The site on 5-carboxymethyl-2-hydroxymuconate Delta-isomerase from Legionella poses a problem of mixed chemistry. Its helices display leucine, valine and alanine beside glutamines and charged side chains, so a partner has to cover nonpolar surface while paying for any polar group it takes out of water.

Target sequence: MPQLLLEYSANVIEKDKVTAVFPLLHAVLSQDLPAQLGNCKSRAVECKDYYIADGQPQQAFILVNLTILAGRSEETLQKVGEKLMAVLRQHFSASLNKLQLQIFLEIDVLEKRYFKITSAEPELKL

The starting design is a helical minibinder of 64 residues: NMIEYLEELIDMLNDVIYELMDILEATDDAEVRKALFDIIMDIIYFMQELREELRKEEEQEAQQ

All structures and binding effects here are computed, not measured.

## Variant 1: two asparagines

If Gln48Asn and Arg51Asn are engineered into this binder, the target is predicted to find it a far tighter partner. Both sit on the binder's second helix. Gln48 rests against target Arg89; the shorter Asn48 keeps that contact, adds Gln90, and hydrogen-bonds to the target backbone at Ala86 and Gln90. Position 51 trades a hydrogen bond to target Ser93 for simple packing. Backbone groups make well-ordered partners for an amide, but this pair alone cannot apportion the credit. Both mutations enter the running best.

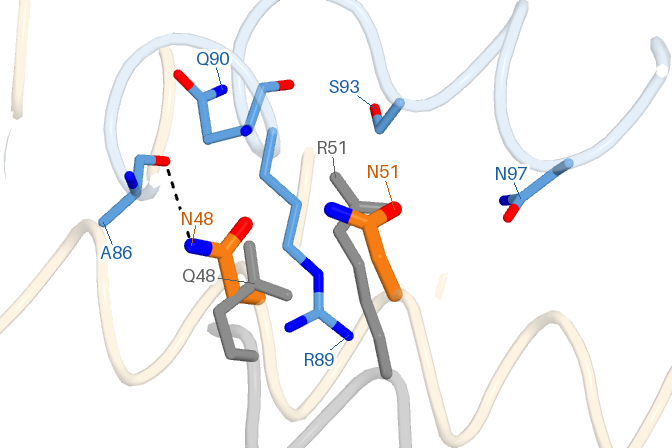
Gln48Asn and Arg51Asn, with old side chains gray, new ones orange, and target residues including Ala86, Gln90 and Ser93 blue. These views use one predicted model apiece and draw its polar contacts as dashes; only those that persist from model to model count as bonds in the text.

## Variant 2: position 51

When Asn51Arg is introduced, the modelled complex is much weaker. This reversion restores the hydrogen bond to target Ser93 and still packs there, so the contacts do not explain the loss. Perhaps the long, charged side chain is costly to accommodate. Asn51 matters in its own right and stays.

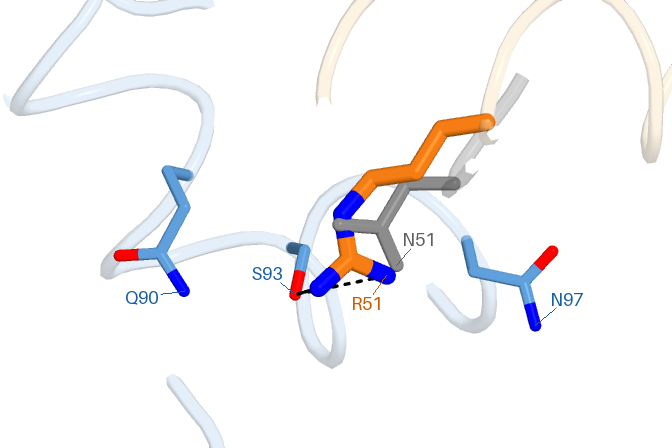
Asn51Arg beside target Gln90, Ser93 and Asn97.

## Variant 3: positions 25 and 33

Glu25Asp with Arg33Ser is evaluated for its effect on binding, and the computed call is neutral. On the first helix, position 25 loses a backbone hydrogen bond with target Lys125, while position 33 only grazes target Gln31 either way. Neither contact seems to contribute much, and the running best is unchanged.

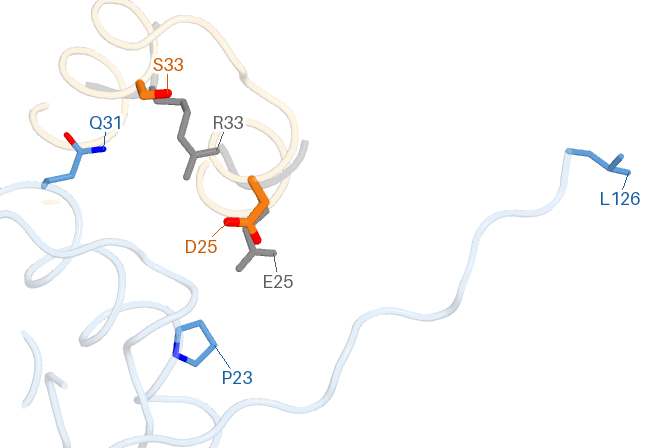
Arg33Ser and Glu25Asp with target Pro23, Gln31 and Leu126.

## Variant 4: position 44

Next to the running best, the Ile44Tyr variant is predicted to bind far worse. Ile44, on the second helix, lies against target Ala86 and Val87; with tyrosine, the binder cannot be placed reliably. A large ring with a polar tip probably does not fit this close, nonpolar contact. Ile44 stays.

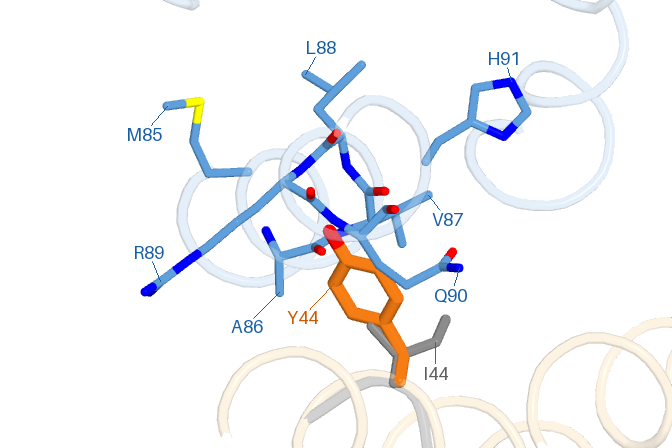
Ile44Tyr laid onto the earlier design's pose, near target Ala86, Val87 and Gln90.

## Variant 5: two isoleucines

With Ile17Val and Ile44Phe, predicted affinity falls sharply. The smaller Val17 nearly lets go of target Leu24. Phe44 keeps target Val87 and reaches Leu24 and Gln90, but leaves Ala86. Either mutation could be responsible, though the tyrosine result suggests that ring bulk at 44 is a problem even without a hydroxyl. Neither is kept.

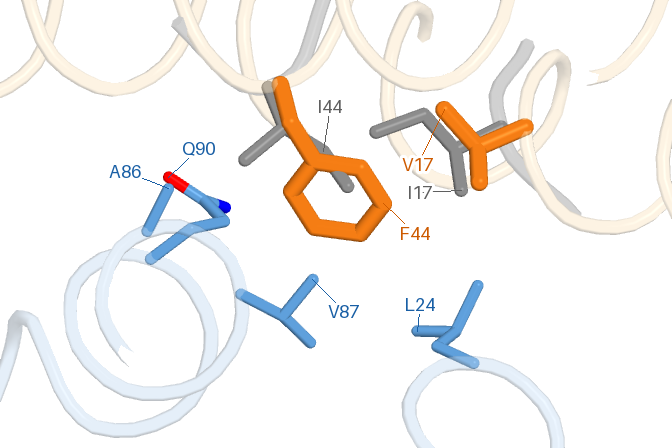
Ile44Phe and Ile17Val with target Leu24, Ala86, Val87 and Gln90.

## Variant 6: positions 33, 37 and 54

Once Arg33Ser, Phe37Arg and Leu54Phe are in place, the binder is expected to hold the target more loosely. Phe37 spreads across target Ala27, Val28, Gln31 and Asp32. Arginine covers only Ala27 and Gln31, and new hydrogen bonds to Gln31 from it and binder Asp38 do not rescue the variant. Positions 33 and 54 hardly meet the target, making 37 the likeliest cause. The set is dropped.

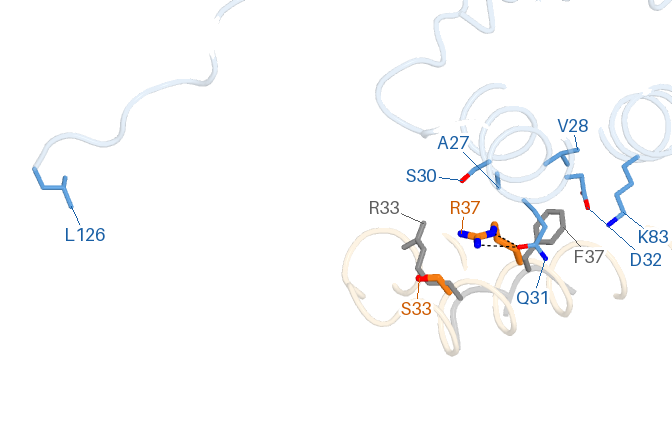
Phe37Arg and Arg33Ser near target Ala27, Val28, Gln31 and Asp32.

## Variant 7: positions 41, 45 and 47

If Met41Lys, Tyr45Leu and Met47Ile are built in, the target is predicted to find the binder a far looser partner. Met41 normally covers target Lys83 and Val87, Tyr45 covers Ala86, and Met47 leans on Gln90. The variant has no dependable docked arrangement. A new positive charge beside target Lys83 is a plausible culprit, but it is not isolated, and all three mutations are discarded.

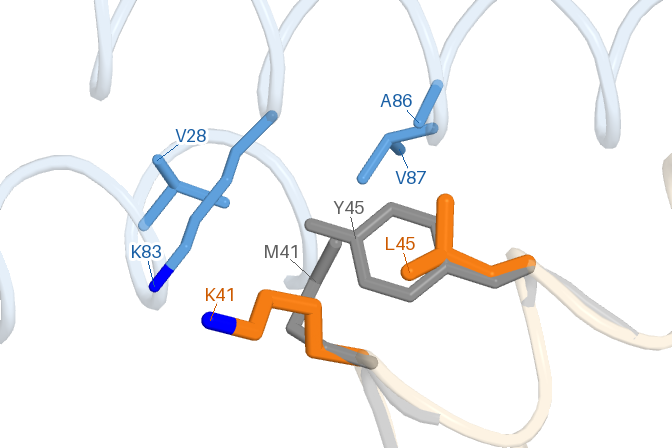
Met41Lys and Tyr45Leu laid onto the earlier design's pose, with target Val28, Lys83, Ala86 and Val87.

## Variant 8: an acid at 37

When Phe37Glu is introduced, the computed complex is weaker. Glutamate forms a salt bridge with target Lys83, but abandons Ala27 and Val28 and brings its charge close to Asp32. Repulsion and lost nonpolar cover presumably outweigh the ion pair. Binder Asn14 also loses its hydrogen bond to target Gln90. Phe37 stays.

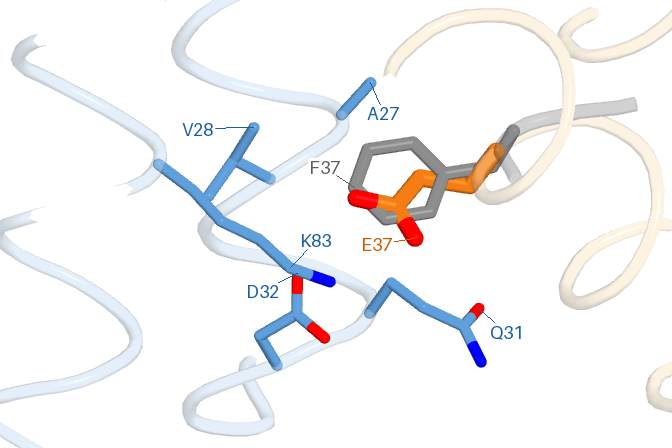
Phe37Glu among target Ala27, Val28, Gln31, Asp32 and Lys83.

## Variant 9: positions 17, 48 and 52

For Ile17Lys, Asn48Ile and Glu52Met together, the predicted effect on binding is neutral. Lys17 still lies against target Leu24, presumably through its methylenes, and hydrogen-bonds to target Gln90 as binder Asn14 lets go. Ile48 gives up the backbone hydrogen bonds but contacts target Ala86, Arg89 and Gln90. Position 52 only brushes Arg89 either way. Gains may be cancelling losses, and the running best stands.

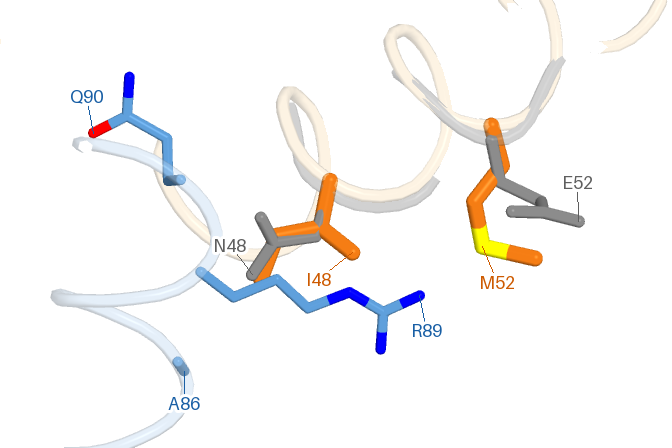
Asn48Ile and Glu52Met with target Ala86, Arg89 and Gln90.

## Variant 10: position 14

Next to the running best, the Asn14Asp variant is modelled to bind about equally well. Aspartate preserves the hydrogen bond to target Gln90, whose neutral amide can donate to either side chain. The added charge seems tolerated, but is not carried forward.

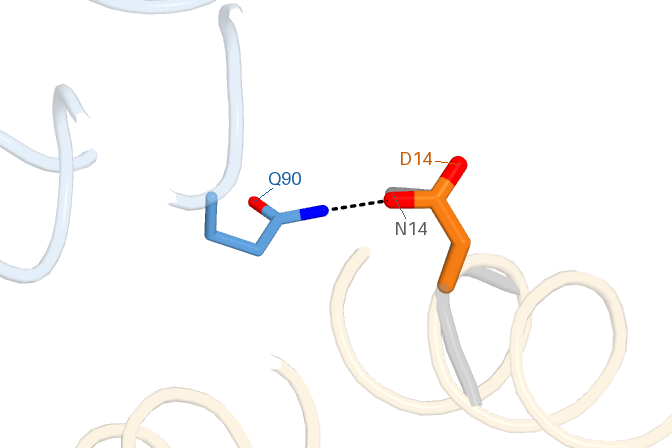
Asn14Asp beside target Gln90.

## Variant 11: positions 26 and 44

With Ala26Asp and Ile44Tyr, affinity is expected to drop steeply. Ala26 only skims target Lys125, whereas Ile44 sits on target Ala86 and Val87, and again no trustworthy complex emerges. Tyrosine alone is enough to do this, so we learn little about Asp26. Both are dropped.

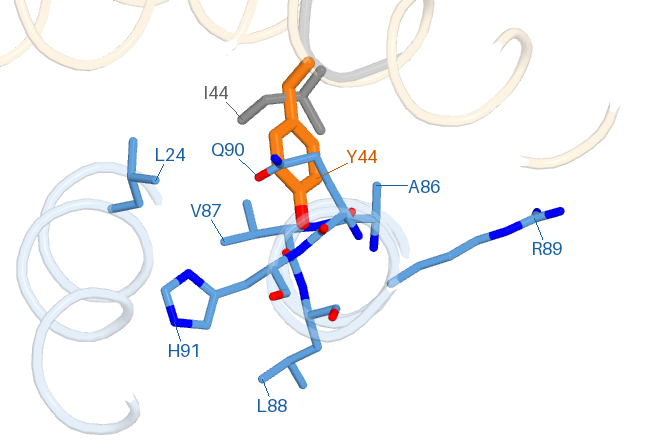
Ile44Tyr overlaid on the earlier design's pose, near target Leu24, Ala86, Val87 and Gln90.

## Variant 12: an amide at 37

Once Phe37Gln is made, the binder is predicted to bind much as before. Glutamine holds target Ala27 and Gln31 but loses Val28 and Asp32. Binder Tyr18 and Lys34 pick up target Ala20 and Gln31 respectively, perhaps compensating, while binder Asn14 loses its hydrogen bond. The ring is thus replaceable, which suggests that charge contributes to the arginine and glutamate results. The running best retains Phe37.

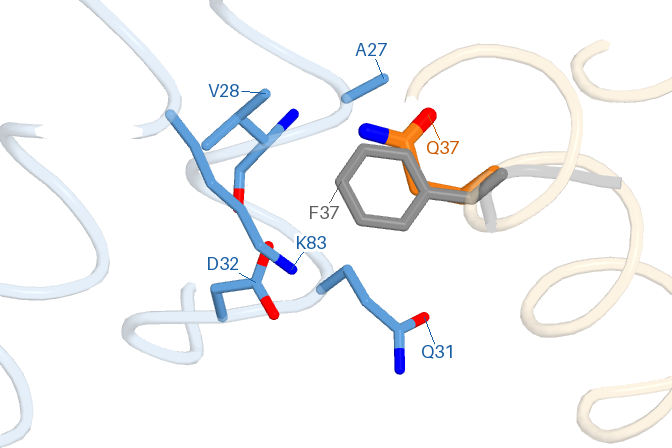
Phe37Gln among target Ala27, Val28, Gln31, Asp32 and Lys83.

## Variant 13: positions 40 and 48

Ile40Phe with Asn48Thr is assessed for binding, and the computed call is unfavorable. Phe40 makes fuller contact with target Leu24, but Thr48 keeps only target Arg89 and loses the backbone hydrogen bonds. Other contacts appear, yet binder Met41 leaves target Val87 and binder Asn14 leaves Gln90. Threonine may offer neither asparagine's hydrogen bonds nor isoleucine's packing, or the new ring may shift the helices. Neither mutation is kept.

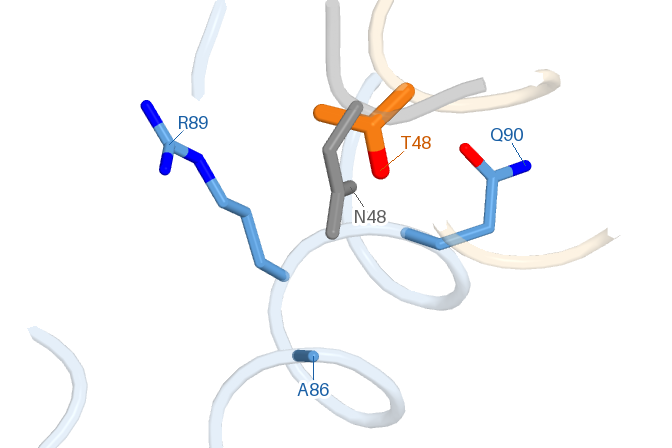
Asn48Thr with target Ala86, Arg89 and Gln90.

## Variant 14: binder position 24

Next to the running best, the Leu24Trp variant is predicted to bind better. The binder's Leu24, on the first helix, makes no consistent contact, whereas tryptophan reaches target Ala27, Gln31 and Leu37. The broad indole apparently spans a gap that leucine cannot, covering more surface without sacrificing an existing contact. Trp24 joins the running best.

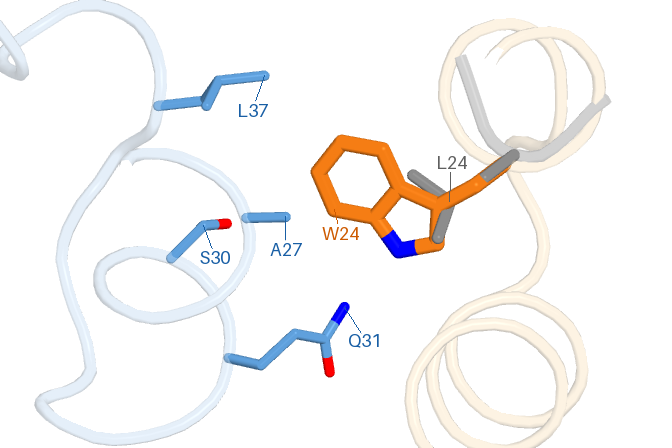
Leu24Trp with target Ala27, Ser30, Gln31 and Leu37.

## Variant 15: position 17

With Ile17Leu, predicted affinity stays about where it is. Both isomers rest on target Leu24, so this contact seems indifferent to where the side chain branches. Ile17 remains.

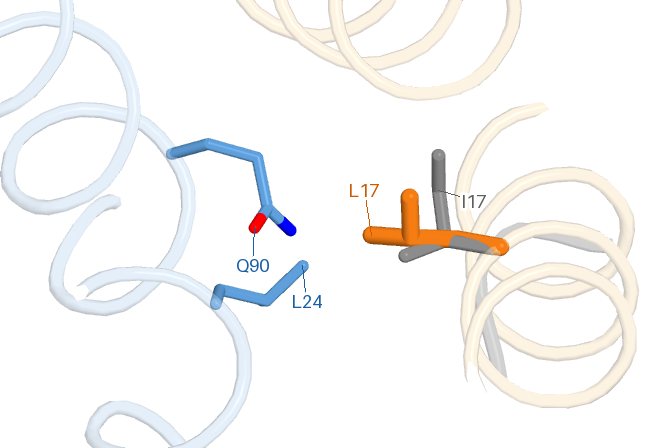
Ile17Leu with target Leu24 and Gln90.

## Variant 16: positions 21, 33 and 55

Once Met21Leu, Arg33Lys and Arg55Lys are introduced, the binder is expected to bind more tightly. Leu21 keeps target Pro23 and Leu24 but releases Ala27. Nearby, binder Tyr18 settles onto target Ala20 and Leu24 and hydrogen-bonds to the Ala20 backbone. The lysines, like the arginines before them, scarcely reach target Gln31 and Asn97. Leucine may let the first helix seat better, though its effect is not isolated. All three are carried forward.

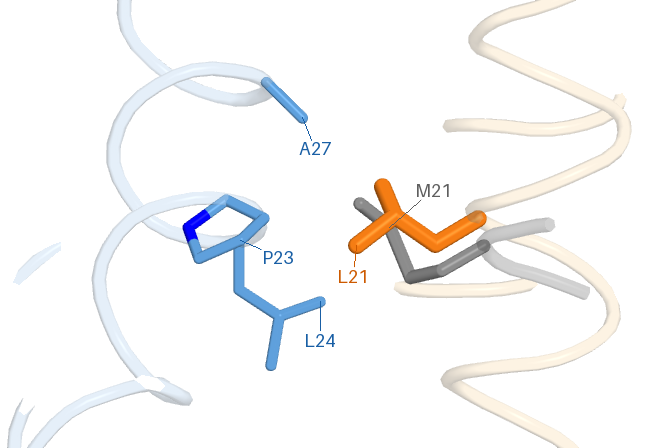
Met21Leu with target Pro23, Leu24 and Ala27.

## What the target wants

Variant 16 is the best overall, with predicted binding far better than the start. It carries Met21Leu, Leu24Trp, Arg33Lys, Gln48Asn, Arg51Asn and Arg55Lys.

Final sequence: NMIEYLEELIDMLNDVIYELLDIWEATDDAEVKKALFDIIMDIIYFMNELNEELKKEEEQEAQQ

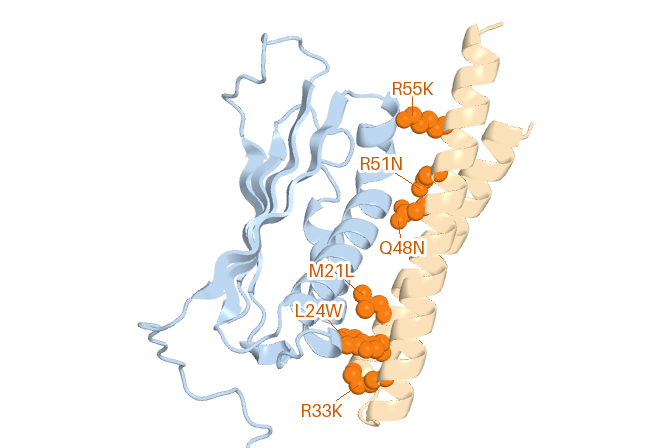
The final complex, with the target pale blue, the binder pale orange, and side chains that differ from the start as orange spheres.

The predictions favor a nonpolar center with short, neutral amides at one end. On the binder's first helix, that means aliphatic side chains at 17 and 21 against target Leu24, tyrosine at 18 over target Ala20, and tryptophan at 24 reaching target Ala27, Gln31 and Leu37.

On the second helix, they favor an uncharged residue at 37, phenylalanine or glutamine, and isoleucine at 44 against target Ala86 and Val87, with binder Met41, Tyr45 and Met47 retained as a group. Asparagine at 48 engages the target backbone, although isoleucine is tolerated in one combination, and asparagine at 51 is strongly preferred to arginine. Binder Glu52 pairs with target Arg89 in the final model, but that salt bridge's worth is untested.

The predictions argue against aromatic bulk at 44, charge at 37 and possibly at 41, and assuming that an extra hydrogen bond or salt bridge will repay lost packing.